# Fitting a helical minibinder to a MazG-like protein

The binder covers a long helical face of a MazG-like family protein, together with the loops at either end. Phenylalanines mark both ends of this surface, with small, acidic and polar residues between them.

Target sequence: MTDSTTTARTRAVNSVLSEMTKQDERWGADRDHHPFVWASILGEEVGEFHQAILHDVFGGNHSGTARDEAVQIAAVALQVIEYYDRRRPGLSYLNNTAWVGFDPGHECTP

The binder has 73 residues and two helices.

Starting sequence: DESPEEVLKSVLYHASRTFGNLFEYYDSVSKRLREEGNDEKLEKLKIAFSVIIEITVDIWSKLLRATYKYFFN

Here is the predicted structure of the unmutated complex.
């Protein structure tokens, strides 16, 4: 199955779907992050895209990775769409809760 | 679902990674360009980086403010 009949758009979409499959295999499908966490995951991918562009223009070890970062952005965006499609009614995140401290050692997965 | 503390920690984690990676890159590349004497490219880098940092600060300040206000105000 080659790209001889495949448009540039189709190739891009296939790259995004392939990445989503890899992430599902690694971290599980249908992840249910709070919307602010989704926004933060997307924000980090945008930052990585900015970094990749800077590497392309000014040099660095990540030159040539901008396409990969754009694929990551699109993958996260599609995952957010899927999240909202699964949760169409839910707004349970609107609770009031007590303030909590900062912990820079905390980690998240995309 | 995630607790308010877990959500805030996740937002701060992603912010920290974003700024950390950008400044680490800037420090490394600006040093290299300065050592090479490439003043033109260094000035263009400073301008591009400042624009990206301004955007990055705007995004993350809004996300952090929204998170804090939503859960703790």
């Amino acid at each position: 199955m080659t790209d001889s009949t495949t448009t540039a758009r189709t190739r891009a979409v296939n790259s995004v779907l392939s990445e989503m499959t890899k992430q599902d295999e690694r971290w599980g499908a249908d992840r249910d992050h709070h919307p602010f966490v989704w926004a933060s995951i997307l924000g980090e991918e945008v930052g990585e895209f900015h970094q990749a562009i800077l590497h392309d223009v000014f040099g660095g070890n990540h030159s040539g990775t901008a396409r990969d970062e754009a694929v990551q952005i699109a993958a996260v965006a599609l995952q957010v769409i899927e999240y909202y499609d699964r949760r169409r009614p839910g707004l349970s995140y609107l609770n009031n809760t007590a303030w909590v401290g900062f912990d820079p050692g905390h980690e998240c997965t995309p | 679902d995630e607790s308010p503390e877990e959500v805030l920690k996740s937002v701060l984690y992603h912010a920290s990674r974003t700024f950390g990676n950008l400044f680490e890159y800037y420090d490394s590349v600006s040093k290299r360009l300065r050592e090479e004497g490439n003043d033109e490219k260094l000035e263009k880098l400073k301008i591009a980086f400042s624009v990206i940092i301004e955007i990055t600060v705007d995004i993350w300040s809004k996300l952090l403010r929204a998170t804090y206000k939503y859960f703790f105000n």

All structures here are computed, and every verdict on binding is a prediction drawn from them, not a measurement. Each round mutates the current lead, the best binder so far, and its mutations carry forward only where stated.

## The ends and middle of the covered face

Problem 1. What does p.Asp1His/p.Thr56His do to the starting design?

Solution. The pair is expected to help and gives the current lead. Neither old residue holds a steady contact. Binder His1 now rests on target His34 and hydrogen-bonds to target Tyr83, while binder His56 meets target Val46 and His50, hydrogen-bonding to the latter. Either new anchor could be responsible.

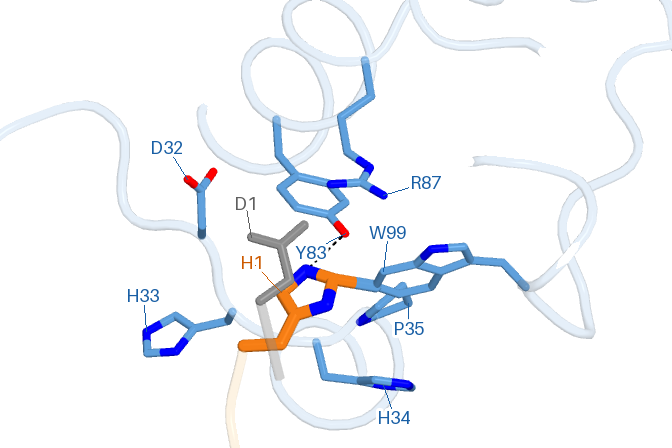
Mutation p.Asp1His, with the old side chain gray, the new one orange, and target residues including His34 and Tyr83 blue. In every panel, a dashed line is a polar contact in that particular model; the text counts only contacts that most of the models share.

Problem 2. How does p.Leu33Asp/p.Phe71Tyr fare?

Solution. It is expected to hurt. Binder position 71 trades packing against target His34 and Phe36 for a hydrogen bond to that histidine, and position 33 loses its light touch on target Phe58. Lost nonpolar contact is a plausible cause.

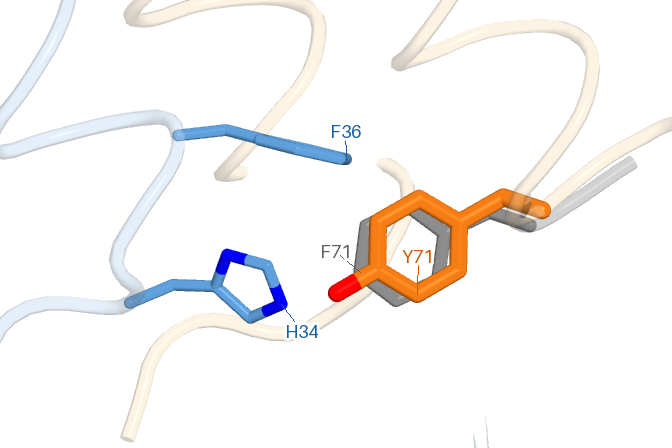
Mutation p.Phe71Tyr beside target His34 and Phe36.

Problem 3. What follows from p.Ala48Phe/p.His56Leu?

Solution. This round is expected to hurt binding. Binder Phe48 meets target Phe58, as alanine does. Binder Leu56 only grazes target His50 and cannot hydrogen-bond to it, which may explain the decline.

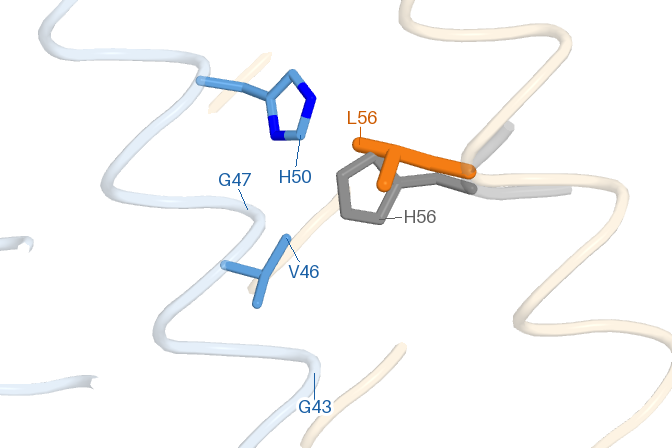
Mutation p.His56Leu near target Val46 and His50.

Problem 4. What is the effect of p.Lys41Gln/p.Leu63Lys?

Solution. It is expected to hurt badly. Binder Leu63 covers target Phe36, Ala39 and Ser40, whereas lysine keeps only the alanine, bonding to its backbone. A charge probably suits this largely nonpolar patch poorly. Binder position 41 also loosens from target Phe58.

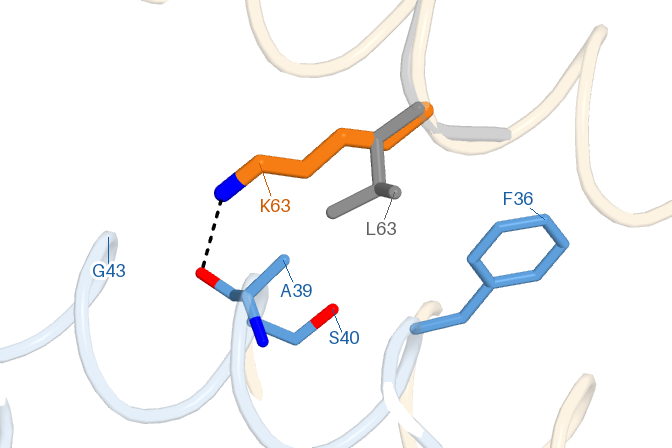
Mutation p.Leu63Lys with target Phe36, Ala39 and Ser40.

Problem 5. Does p.Tyr25Arg/p.Leu45Tyr change the prediction?

Solution. Little change is expected. Binder Arg25 keeps the contacts with target Gln51, His55 and His62, and binder Tyr45 takes over leucine's place against target Phe58.

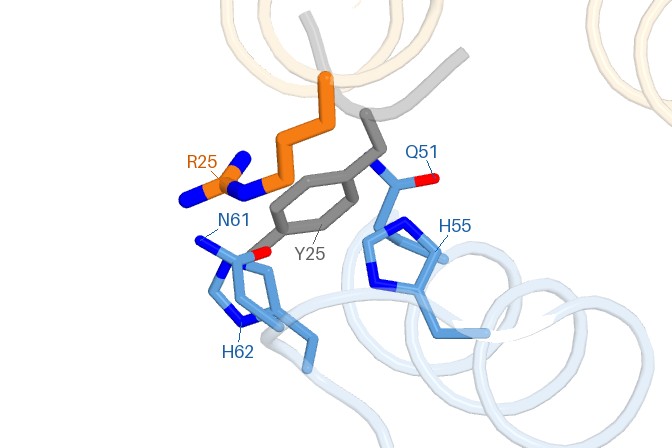
Mutation p.Tyr25Arg near target Gln51, His55 and His62.

Problem 6. How does p.Leu33Phe/p.Trp60Phe compare with the current lead?

Solution. These mutations are expected to hurt. Binder Phe33 gains contact with target Phe58 as binder Lys41 loses it. The smaller ring at binder position 60 still covers target Ser40 and Gly43, but binder Leu63 leaves target Phe36. The cost may lie in these indirect losses.

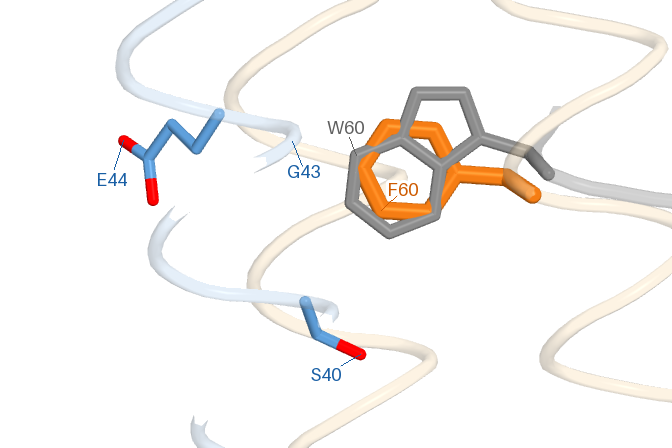
Mutation p.Trp60Phe with target Ser40, Gly43 and Glu44.

Problem 7. What comes of p.Ser10Leu/p.Val29Thr?

Solution. The mutations are expected to help, and both join the current lead. Binder Leu10 lies on target Val37, as serine does, while binder Thr29 eases away from target Phe58 and Gly59. Leucine may be a better nonpolar partner for valine, but the contacts show no clear cause.

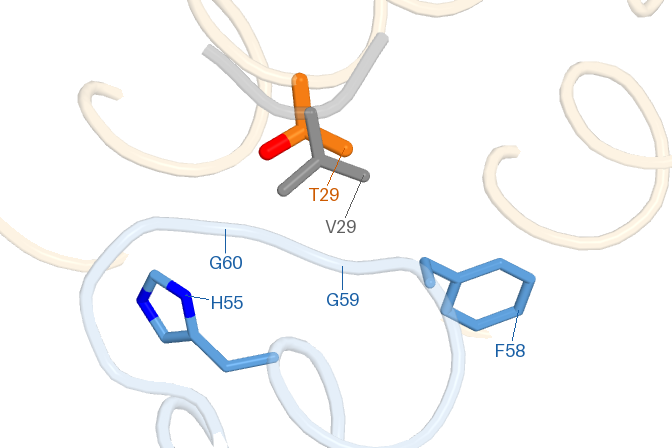
Mutation p.Val29Thr beside target Phe58 and Gly59.

## The binder's second helix

Problem 8. What does p.Leu63Gly/p.Thr67Gly do?

Solution. Removing both side chains is expected to hurt. Binder positions 63, 67 and 71 lose most or all contact with target Phe36, although binder Ala66 gains some. Glycine's flexibility may also weaken the helix.

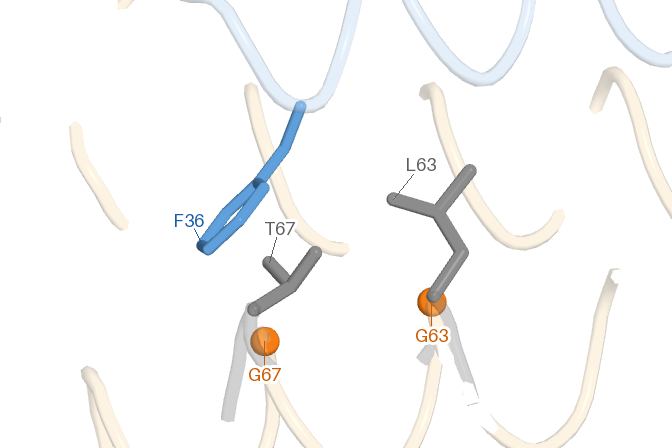
Mutations p.Leu63Gly/p.Thr67Gly near target Phe36, with the old binder overlaid on the new pose.

Problem 9. How does p.Lys41Met/p.Leu63Ile fare?

Solution. Predicted binding holds steady. Binder Met41 stays against target Phe58. Binder Ile63 reaches only target Ala39, but it remains nonpolar, and binder Ala66 picks up target Phe36, perhaps compensating.

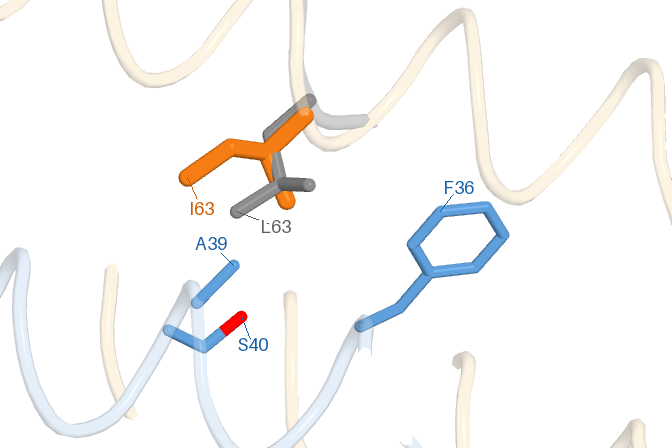
Mutation p.Leu63Ile with target Phe36, Ala39 and Ser40.

Problem 10. What follows from p.His56Asn/p.Trp60Phe?

Solution. Together they are expected to hurt. Binder Asn56 still hydrogen-bonds to target His50 but loses the ring's packing against target Val46 and His50. Binder Phe60 keeps tryptophan's partners, while binder Leu63 again leaves target Phe36. Either mutation could contribute.

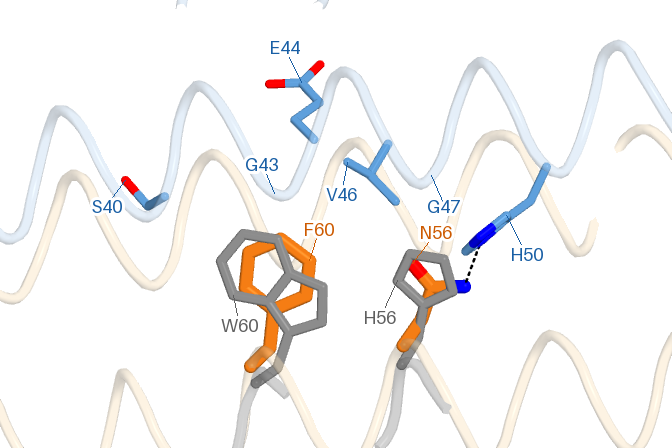
Mutations p.His56Asn/p.Trp60Phe near target Ser40, Gly43, Val46 and His50.

Problem 11. What is the effect of p.Lys41Gln/p.Lys69Arg?

Solution. The pair is expected to be neutral. Binder Gln41 still lies against target Phe58, and binder position 69 has no lasting contact either way. This points to p.Leu63Lys as the likelier cause of the drop in round 4.

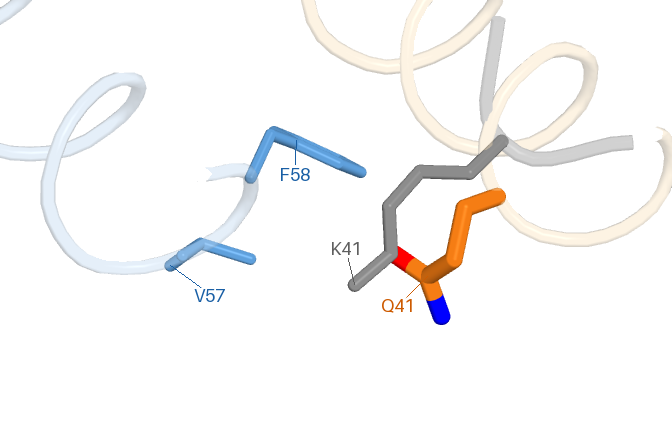
Mutation p.Lys41Gln beside target Val57 and Phe58.

Problem 12. What comes of p.Ser50Gly/p.Ile59Phe?

Solution. This combination is expected to help and enters the current lead. Binder Phe59 reaches target Gly43, whose lack of a side chain plausibly leaves room for a ring. Elsewhere, binder Val11 gains target Ser40, and binder Asn21 hydrogen-bonds to target Glu48. Binder position 50 makes no steady contact, though an indirect contribution remains possible.

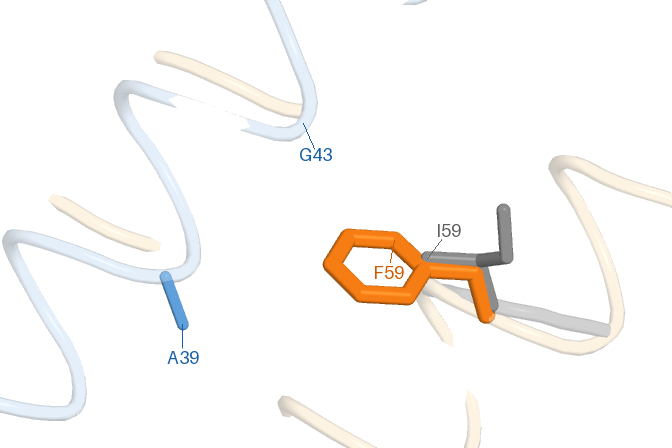
Mutation p.Ile59Phe near target Ala39 and Gly43.

## The target's flanking loops and helix centre

Problem 13. How does p.Lys9Asp/p.Lys41Gln compare with the current lead?

Solution. It is expected to bind about equally well. Binder position 9 has no stable partner with either charge, and binder Gln41 only brushes target Val57 and Phe58. Lysine's closer contact there seems dispensable.

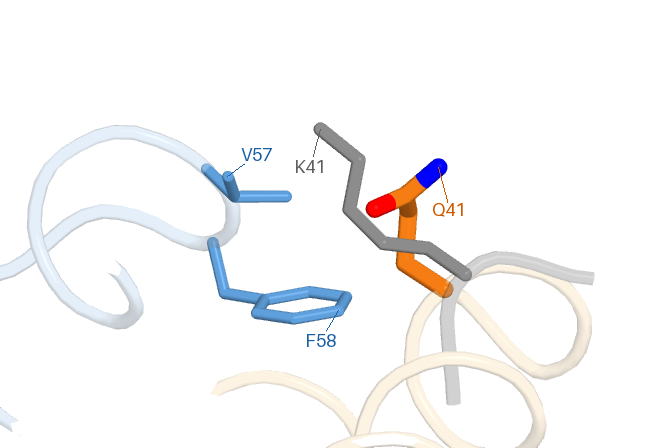
Mutation p.Lys41Gln with target Val57 and Phe58.

Problem 14. What does p.Leu33Phe/p.Trp60Phe do in the current lead?

Solution. No real difference is expected, unlike in round 6. Binder Phe33 again replaces binder Lys41 on target Phe58, but binder Leu63 now keeps target Phe36. The binder's neighbouring Phe59 may cushion the loss of tryptophan, although the two backgrounds also differ elsewhere.

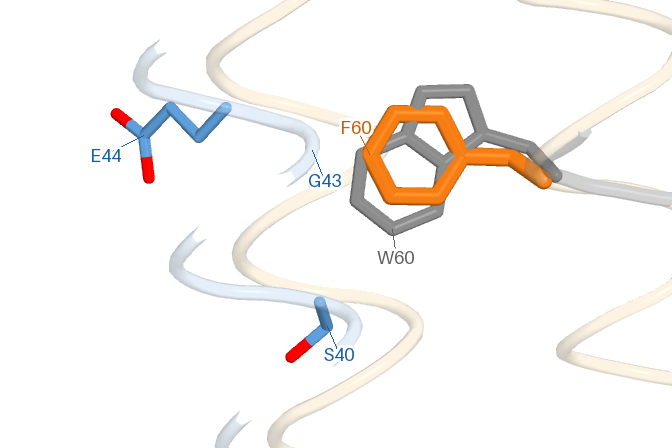
Mutation p.Trp60Phe near target Ser40, Gly43 and Glu44.

Problem 15. How does p.His1Asp/p.His56Thr fare?

Solution. Undoing round 1 is expected to hurt. Binder Asp1 lets go of target His34 and Tyr83, and binder Thr56 scarcely reaches target His50. This supports the histidines as a pair without separating their contributions.

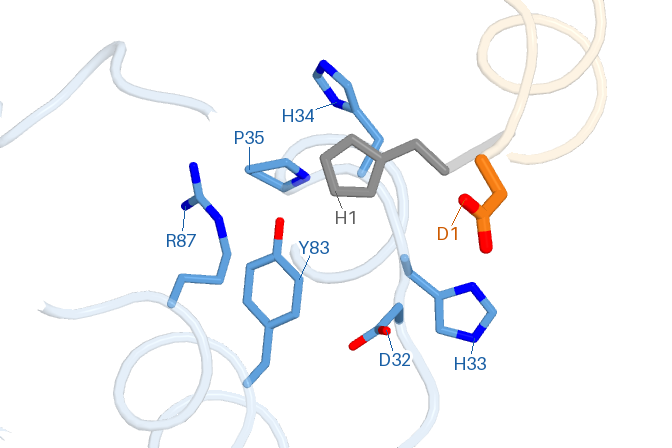
Mutation p.His1Asp beside target His34 and Tyr83.

## Around the target's acidic patch

Problem 16. What is the effect of p.Arg17Trp/p.Ala66Glu?

Solution. Binding is expected to stay about level. Binder position 17 loses its salt bridge to target Glu44, and binder Asn21 its bond to target Glu48, so neither appears essential. Binder position 66 skims target Phe36 before and after.

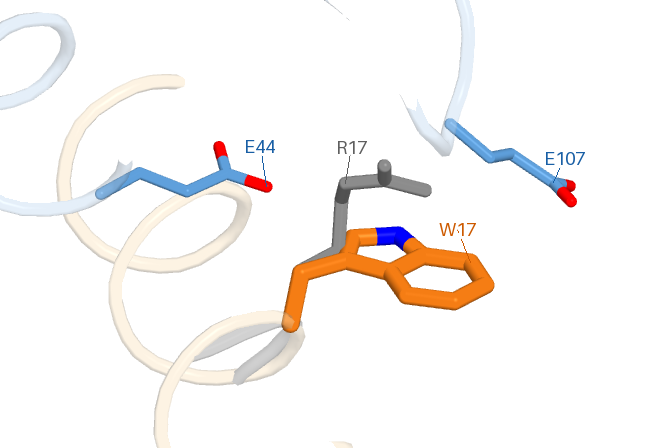
Mutation p.Arg17Trp near target Glu44 and Glu107, with the old binder overlaid on the new pose.

Problem 17. What follows from p.His14Phe/p.Ile52Met?

Solution. These mutations are expected to hurt severely. Binder Phe14 keeps target Ser40 and Ile41 but sets a nonpolar ring against target Glu44, where histidine offers a hydrogen bond. Binder Asn21 also loses target Glu48. Binder Met52 retains target His50 and Leu54, making position 14 the likelier, though unproven, cause.

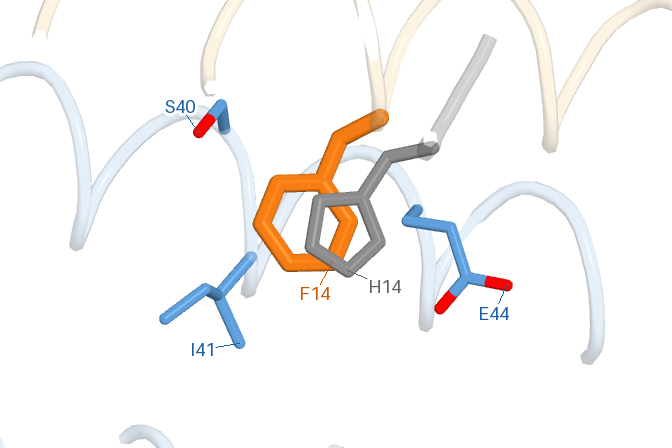
Mutation p.His14Phe with target Ser40, Ile41 and Glu44.

Problem 18. What comes of p.Arg17Tyr/p.Arg32Val?

Solution. Replacing both arginines is expected to hurt. The salt bridge to target Glu44 disappears, along with hydrogen bonds to target Glu48 and the backbone of target Phe58. Round 16 tolerates the first two losses, so the backbone bond from binder Arg32 may matter more.

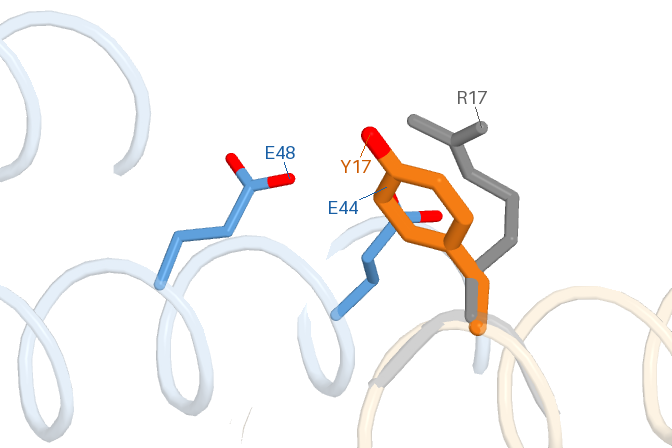
Mutation p.Arg17Tyr near target Glu44 and Glu48, with the old binder overlaid on the new pose.

Problem 19. What does p.Arg17Lys/p.Phe59Tyr do?

Solution. It is expected neither to help nor to hurt. Binder Lys17 preserves the salt bridge to target Glu44. Binder Tyr59 stays on target Gly43 and adds a hydrogen bond to the backbone of target Ala39, while binder Val11 loses target Ser40.

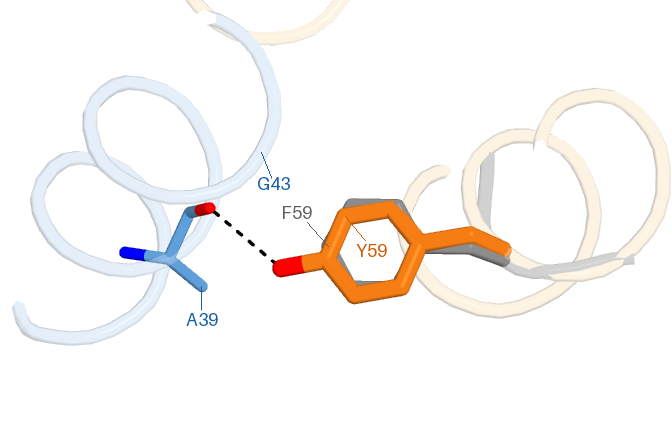
Mutation p.Phe59Tyr beside target Ala39 and Gly43.

## The whole interface

The best design comes from round 12 and carries p.Asp1His/p.Ser10Leu/p.Val29Thr/p.Ser50Gly/p.Thr56His/p.Ile59Phe. It is predicted to bind far better than the starting design, with a confidently modelled interface.

Final sequence: HESPEEVLKLVLYHASRTFGNLFEYYDSTSKRLREEGNDEKLEKLKIAFGVIIEIHVDFWSKLLRATYKYFFN

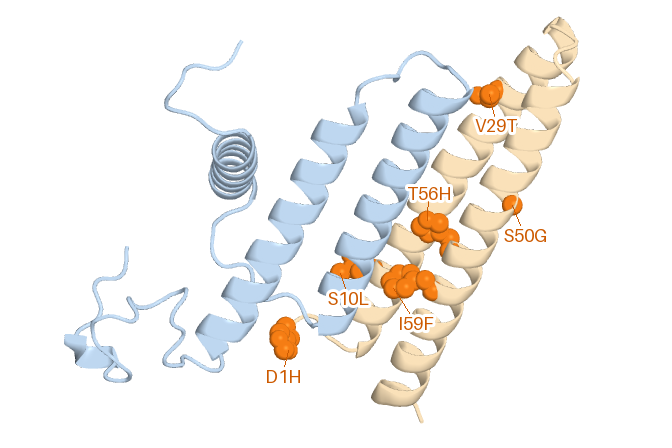
The final complex, with the target pale blue, the binder pale orange and side chains that differ from the start as orange spheres.

The predictions favor hydrogen-bonding side chains opposite the target's polar groups: histidines at binder positions 1, 14 and 56 for target Tyr83, Glu44 and His50, and arginine at binder position 32 for the backbone of target Phe58. They also favor nonpolar cover from binder Leu10, Leu63 and Phe71 around target Phe36 and Val37, and aromatic rings at binder positions 59 and 60 over target Gly43. Binder positions 17 and 41 appear more forgiving.

They disfavor lysine at binder position 63, glycines at 63 and 67, a purely nonpolar ring at 14, and loss of the histidine at 56. Because every round pairs two mutations, these preferences for single positions remain inferences.